Interviewer: The site on this RidA family protein from Enterococcaceae mixes exposed backbone, aromatic and aliphatic side chains, and charged groups. A nanobody has to cover the greasy parts while giving the polar ones partners to replace the water it displaces.

The target is: MGVNNLPYERYRAAGNLIFVSGQLPIDPETGEICSENISEQTNQIMHNISEVLDELNLTMDDVVKTTCFLTDIKDFELFNQAYSKHFGKRFPARSAYQVAALLKGALVEIEWVLSTK

The starting nanobody is: QVQLVESGGGSAQPGGSLRLSCAVSGSLSNIVAMGWFRQAPGKQRELVARITVSAGLTNYADSVKGRFTISRDNGWNTVYLQSNSLKPEDSAVYYCNVKGLFDETNLVSDYWGQGTQVTVSS

Folding the sequences together gives this model.
Amino acid sequence: MGVNNLPYERYRAAGNLIFVSGQLPIDPETGEICSENISEQTNQIMHNISEVLDELNLTMDDVVKTTCFLTDIKDFELFNQAYSKHFGKRFPARSAYQVAALLKGALVEIEWVLSTK
Amino acid sequence: QVQLVESGGGSAQPGGSLRLSCAVSGSLSNIVAMGWFRQAPGKQRELVARITVSAGLTNYADSVKGRFTISRDNGWNTVYLQSNSLKPEDSAVYYCNVKGLFDETNLVSDYWGQGTQVTVSS
């Protein structure tokens, strides 16, 4: 608990691209998955990435790629409805697919690539 | 047990300069960002400047751009705020902030100093 020597960084720049560690639907107030609902989990991830974007003085329009991990691909339609509401004038490139499991039993995780240009 | 100790505050004349320092001690190995916030009487605490470790980006409040510069030592043990061309509106308590990774889920924790007063005469 507290600060540890963890084998990853929150984000890392390479030229004008910033690679952001996968975002889980963790409620920052509790440290736990926010709910059992795919739409609520997706919205929590969008809140969590907005905190990262604020740290970097960037916006959702600066997102150039997302990779979306779902534990059940049957959730895709509900996921997509919640996901799409958070982008402005254009969407990033995207991959989406099913994985066997995610940390803390999350239903969804999203990996992000940002551009500073 | 992370401790942040600010120094370098005090009084200045308009147009003067102050250099704030924040010494970071304790076991803090996954620093994400360091920064300075300020709070004037009757106002909300506001970001003044932030520097990110792995992205190499800085962010300044519009009110201080071109006048204030955030920097750090190579080991990230000290973060500085060079505050030039000071105005009475810059009078506030200045707080050092460090953001560090908390666990394997990208959860972060914020650590705060006790604050140092900056007073610019009118």

How do they meet?

Designer: All the structures and outcomes here are computed predictions, not measurements. Numbering runs sequentially along each chain, without an antibody scheme. CDR1 lies along the target's N-terminal stretch, CDR2 covers target Tyr11 and the helix end around Glu55 and Leu56, and CDR3 runs from target Tyr8 and Arg10 to the loop holding Ile26 and Pro28. Every mutation is in the binder, and each mutant is compared with the current lead, initially this sequence.

Interviewer: True or false: S27G with D103E strengthens binding.

Designer: False; predicted binding gets much weaker. Ser27 only grazes target Val3, and glycine makes no steady contact. Glu103 keeps the backbone hydrogen bond to target Tyr8, but binder Thr105 leaves target Leu24, and binder Asn106 loses a hydrogen bond to target Arg10. The longer acid may unsettle CDR3, though the pairing prevents assigning blame.

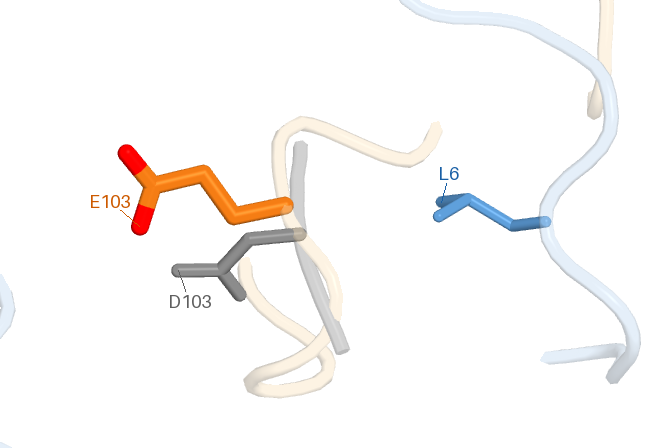
D103E near target Leu6, with the old side chain gray, the new one orange and the target blue. Here and below, any dashes link polar atoms that lie close in one sampled model; the text counts only contacts that most of the models share.

Interviewer: Tell me what T52A with F102I does to affinity.

Designer: It raises predicted affinity, and this becomes the current lead. Thr52 lies against target Tyr11 and Leu56, whereas alanine keeps only Tyr11. Position 102 makes only glancing contacts before and after. Binder Val32 gains a backbone hydrogen bond to Tyr11, Ser54 packs against that residue, and Arg50 bonds to the backbone of target Asp54. A smaller residue at 52 may let CDR2 settle closer, but either mutation could be responsible.

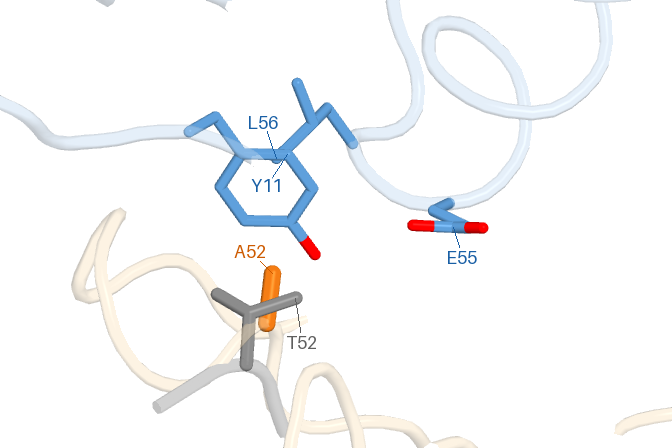
T52A beside target Tyr11, Glu55 and Leu56.

Interviewer: Evaluate A55L: better binder, worse binder, or equivalent?

Designer: A worse binder, by prediction. Alanine rests on target Tyr11, and leucine also reaches Arg12 and Ala13. However, binder Ser54 trades its hydrogen bond to target Glu9 for one to Tyr11's backbone, and binder Ser29 and Val32 each lose a hydrogen bond. The bulk seems to shift the neighbors.

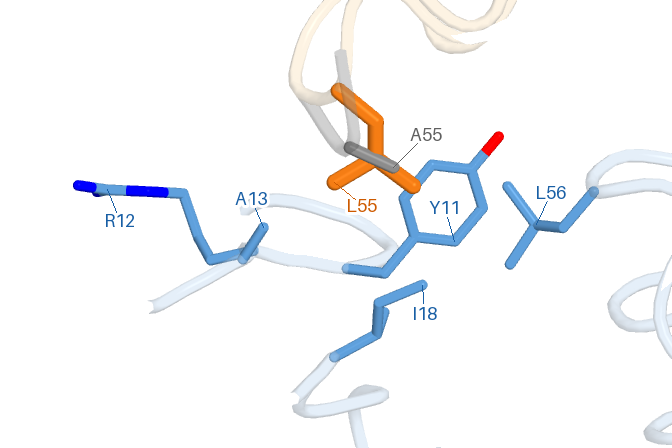
A55L near target Tyr11, Arg12 and Ala13.

Interviewer: True or false: N30L with D103E improves binding.

Designer: False; it is predicted to be far weaker. Asn30 hydrogen bonds to the backbone of target Leu6 and Tyr8, which a leucine side chain cannot do. The mutant has no reliable modelled placement, so its contacts cannot be read. Both mutants containing D103E fare very badly, making it suspect without isolating it.

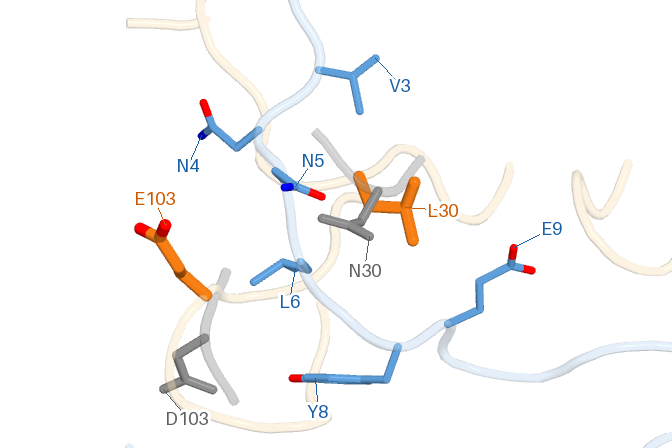
N30L and D103E, shown with target Leu6, Tyr8 and Glu9.

Interviewer: What does E104L do to affinity?

Designer: It leaves predicted affinity about the same, so the lead keeps glutamate. Glu104 brushes target Leu6, Tyr8 and Leu103, while leucine packs against Leu6 and Pro7. This is probably an edge position, where extra hydrophobic contact earns little.

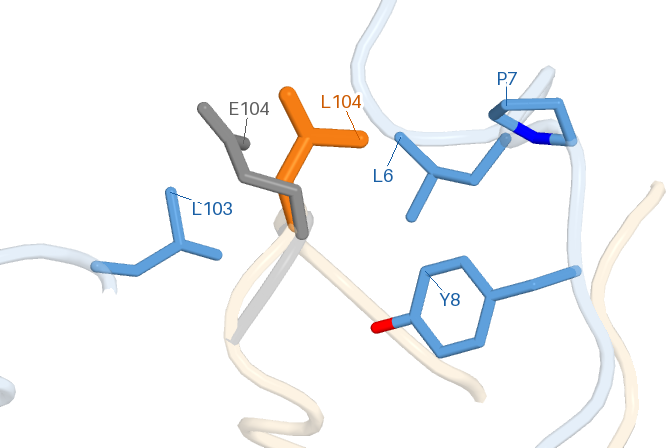
E104L beside target Leu6, Pro7 and Tyr8.

Interviewer: Is A52I better, worse or equivalent?

Designer: Worse, in the prediction. Isoleucine adds target Leu56 to alanine's contact with Tyr11. Although new hydrogen bonds form elsewhere, binder Val32 loses its bond to Tyr11, and binder Arg50 lets go of target Asp54 and Glu55. I infer that the branched side chain crowds a spot suited to a methyl group.

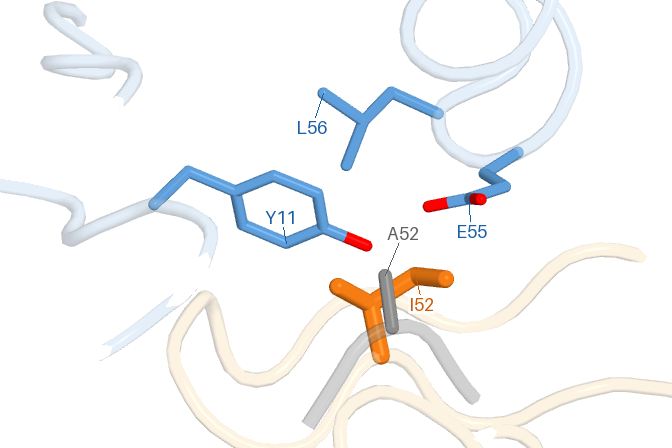
A52I beside target Tyr11, Glu55 and Leu56.

Interviewer: True or false: E104D strengthens binding.

Designer: False; predicted binding is essentially unchanged, and the lead stands. Aspartate skims target Leu6, Tyr8 and Leu103 just as glutamate does. With leucine also tolerated, neither length nor charge seems to matter much here.

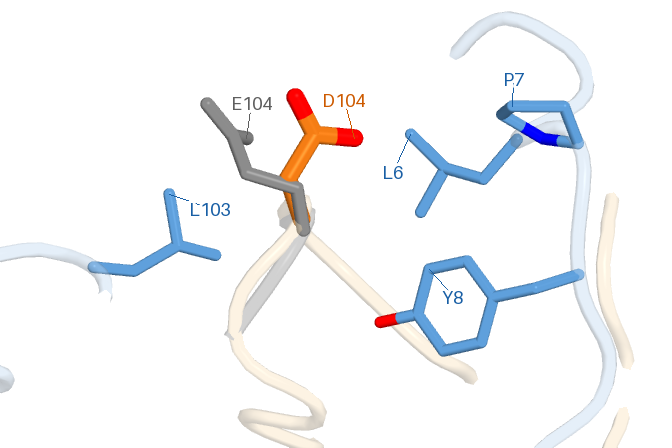
E104D near target Leu6, Tyr8 and Leu103.

Interviewer: Tell me how N30R with N59Q affects affinity.

Designer: Expected affinity stays level, so neither is kept. Arg30 preserves the hydrogen bonds to the backbone of target Leu6 and Tyr8, while its packing moves from Leu6 to Glu9. Gln59 still touches target Asn57 but loses the hydrogen bond. Position 30 apparently accepts another hydrogen bond donor, though the two mutations could offset each other.

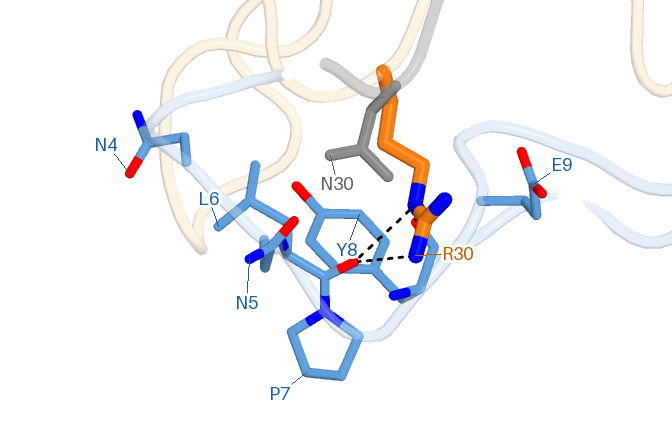
N30R near target Leu6, Tyr8 and Glu9.

Interviewer: Evaluate L101E with V108I.

Designer: A far worse binder, as computed. In the lead, Leu101 lies across target Tyr8, Glu9 and Arg10, and Val108 rests against Arg10. The mutant yields no trustworthy docking arrangement. Burying a carboxylate beside Glu9 is a plausible cause, but the larger Ile108 could contribute.

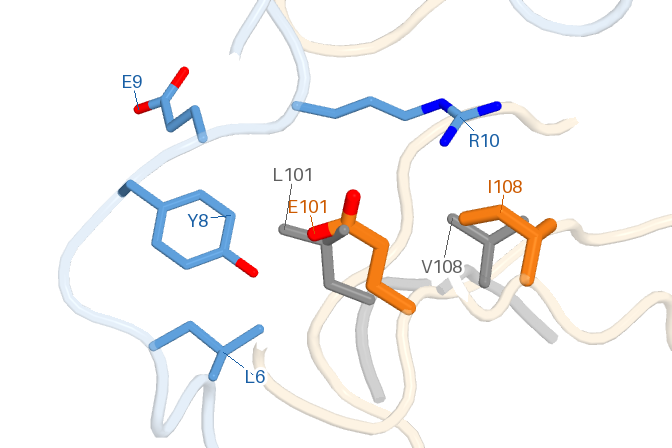
L101E and V108I, shown with target Tyr8, Glu9 and Arg10.

Interviewer: True or false: V108T tightens binding.

Designer: False; modelled binding is about the same, and valine stays. Threonine has nearly valine's shape and keeps the packing against target Arg10, so a hydroxyl seems acceptable there. Binder Lys99 gains a salt bridge to target Glu55 without evident benefit.

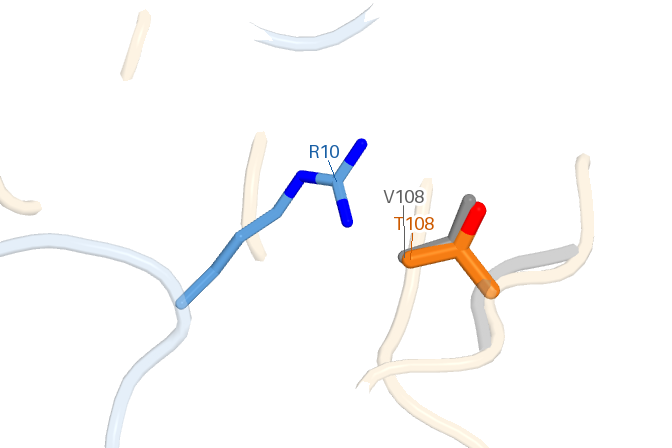
V108T beside target Arg10.

Interviewer: What does R50S do to affinity?

Designer: It lowers predicted affinity. Arg50 hydrogen bonds to the backbone of target Asp54 and lies along Glu55, while serine scarcely reaches Glu55. Binder Asn59 also loses its hydrogen bond to target Asn57. A long, positive side chain probably suits this acidic helix end.

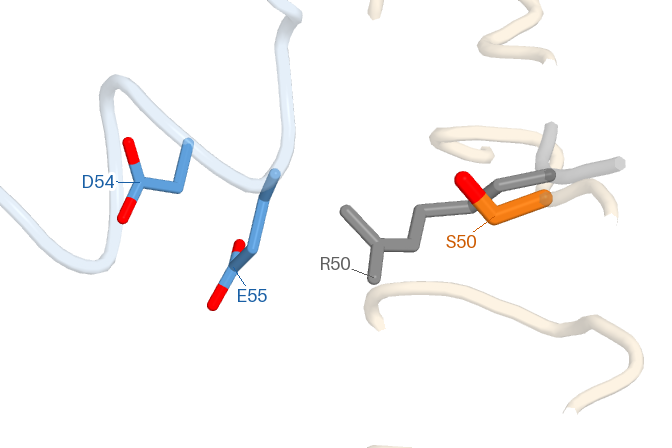
R50S facing target Asp54 and Glu55.

Interviewer: A33Y with L107M: better, worse or equivalent?

Designer: Worse, according to the prediction. Ala33 grazes target Tyr11, whereas tyrosine packs against Glu55. Methionine extends Leu107's contact with target Pro28 to Ile26 and Gly31. Meanwhile, binder Val32 and Asn59 lose hydrogen bonds, and Ser54 stops packing against Tyr11. The ring may be too bulky, but its effect cannot be separated from methionine's.

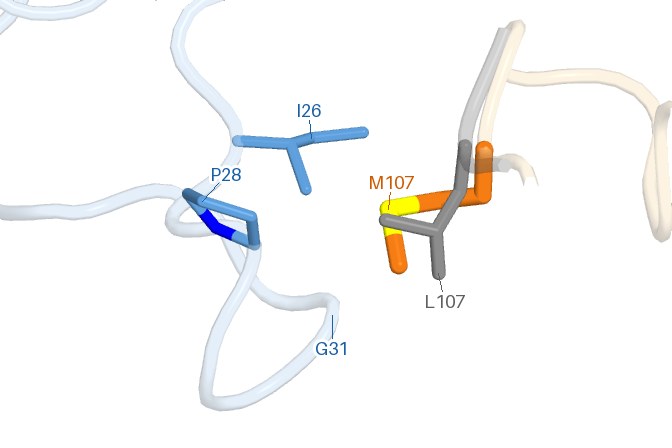
L107M beside target Ile26, Pro28 and Gly31.

Interviewer: True or false: L107E strengthens binding.

Designer: False; predicted binding gets much weaker. Leucine sits against target Pro28, and glutamate shifts to Ile26. Farther away, binder Arg50 leaves target Glu55, and binder Asn59 loses its bond to target Asn57. This nonpolar patch probably cannot repay the cost of taking water from a carboxylate.

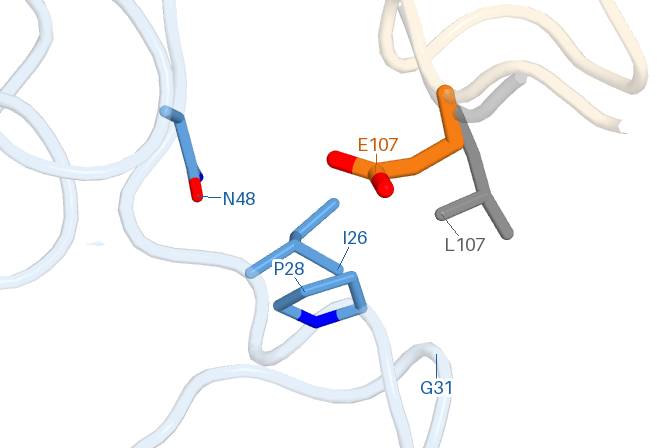
L107E near target Ile26, Pro28 and Gly31.

Interviewer: Tell me what A52T with L57I does to affinity.

Designer: It reduces expected affinity. Position 52 still touches target Tyr11 and position 57 still touches target Leu56, but binder Val32 loses its backbone bond to Tyr11. The result fits a preference for a small residue at 52, although the altered branching at 57 may matter too.

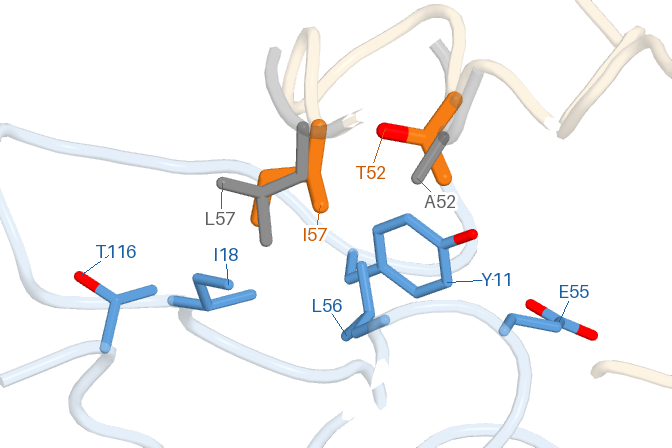
L57I and A52T near target Tyr11, Ile18 and Leu56.

Interviewer: Evaluate L57F.

Designer: It is a worse binder in the model. Phenylalanine keeps leucine's contact with target Leu56 and adds Ile18 and Thr116. Yet binder Val32 loses its bond to target Tyr11, Ser54 stops packing there, and Leu101 leaves target Arg10. Accommodating the ring may disturb the fit elsewhere.

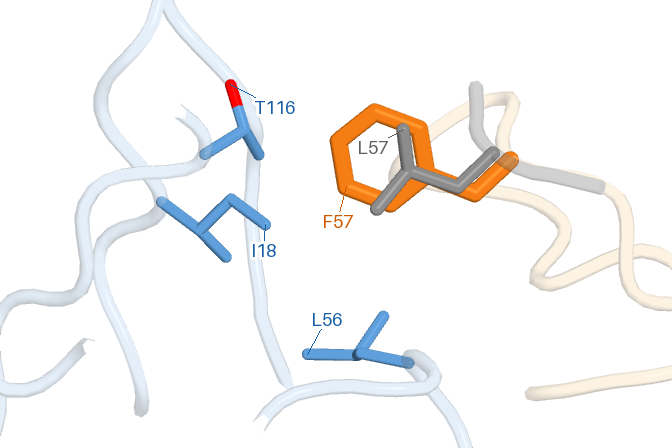
L57F among target Ile18, Leu56 and Thr116.

Interviewer: True or false: S27G with R50Y improves binding.

Designer: False; computed binding weakens. Position 27 only skims the target's N-terminus either way. Tyr50 loses arginine's hydrogen bond to target Asp54 and hardly meets Glu55. That echoes R50S, suggesting bulk cannot replace arginine's chemistry, though glycine's flexibility might also cost something.

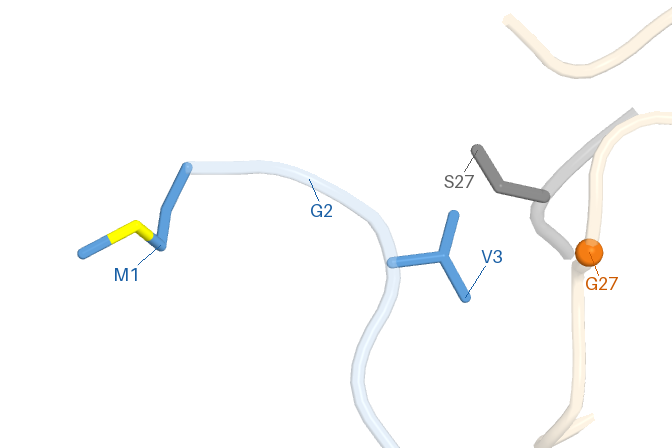
S27G near target Met1, Gly2 and Val3.

Interviewer: How does L28F with E104P affect affinity?

Designer: Predicted affinity falls. Neither residue at 28 holds a steady target contact, and proline brushes the same residues as Glu104. However, binder Asn106 loses its hydrogen bonds to target Arg10, and Leu101 stops packing there. Since leucine and aspartate are tolerated at 104, proline's backbone constraint is a possible cause, but Phe28 cannot be excluded.

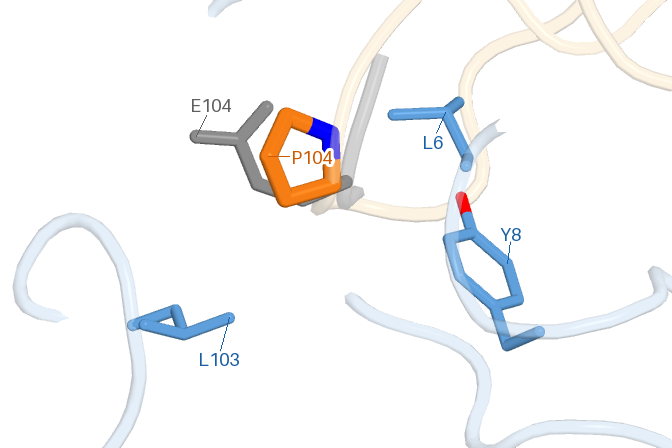
E104P near target Leu6, Tyr8 and Leu103.

Interviewer: Is A33T better, worse or equivalent?

Designer: Better, by prediction, and it becomes the current lead. Alanine only grazes target Tyr11, while threonine packs against Glu55, and binder Lys99 forms a salt bridge to that glutamate. Threonine may fill a gap that tyrosine would overfill. The contacts explain this only partly: the same bridge appears in weaker mutants, and this one improves despite losing the Val32 bond and Ser54 packing at Tyr11.

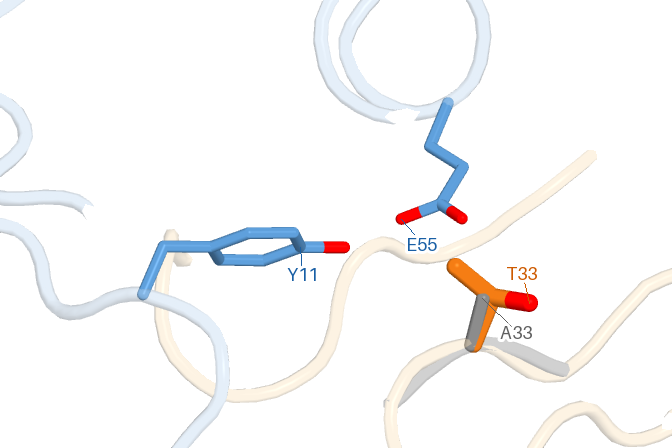
A33T beside target Tyr11 and Glu55.

Interviewer: Which design comes out best overall?

Designer: The one carrying A33T, T52A and F102I. It has a confidently modelled interface and is predicted to bind far better than the start.

Its sequence is: QVQLVESGGGSAQPGGSLRLSCAVSGSLSNIVTMGWFRQAPGKQRELVARIAVSAGLTNYADSVKGRFTISRDNGWNTVYLQSNSLKPEDSAVYYCNVKGLIDETNLVSDYWGQGTQVTVSS

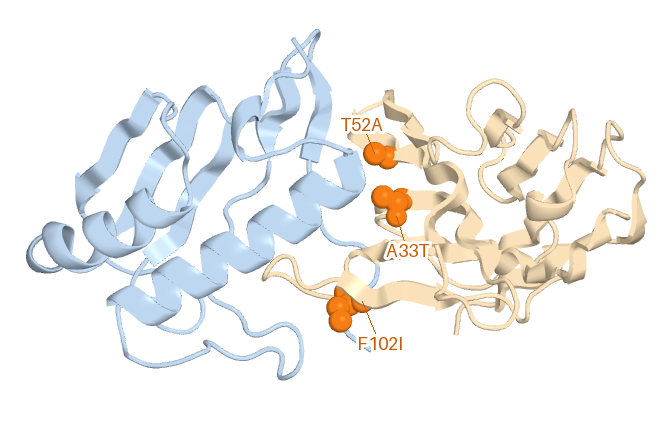
The whole final complex, with the target pale blue, the binder pale orange and the side chains that differ from the start as orange spheres.

Interviewer: What does this target want from a binder?

Designer: Around target Tyr11, the predictions favor small side chains, with alanine at binder positions 52 and 55. At the acidic Asp54 and Glu55, they favor Arg50 and a compact Thr33, with Lys99 alongside. Leu57 suits the neighboring hydrophobic patch.

Along target Leu6 to Arg10, the favored designs keep a hydrogen bond donor at binder position 30, nonpolar Leu101, and the hydrogen bonds from Asn106 and the backbone of Asp103. Binder Leu107 covers target Pro28. Position 104 tolerates leucine or either acid, and 108 takes valine or threonine.

The predictions argue against extra bulk at 52, 55 and 57, losing Arg50, and an acid at 107. Glutamate at 101 or 103 and proline at 104 also look risky, though they appear only in paired mutations. Touching more of this target is not enough: a larger side chain seems to pay only when it fits without disrupting the surrounding interface.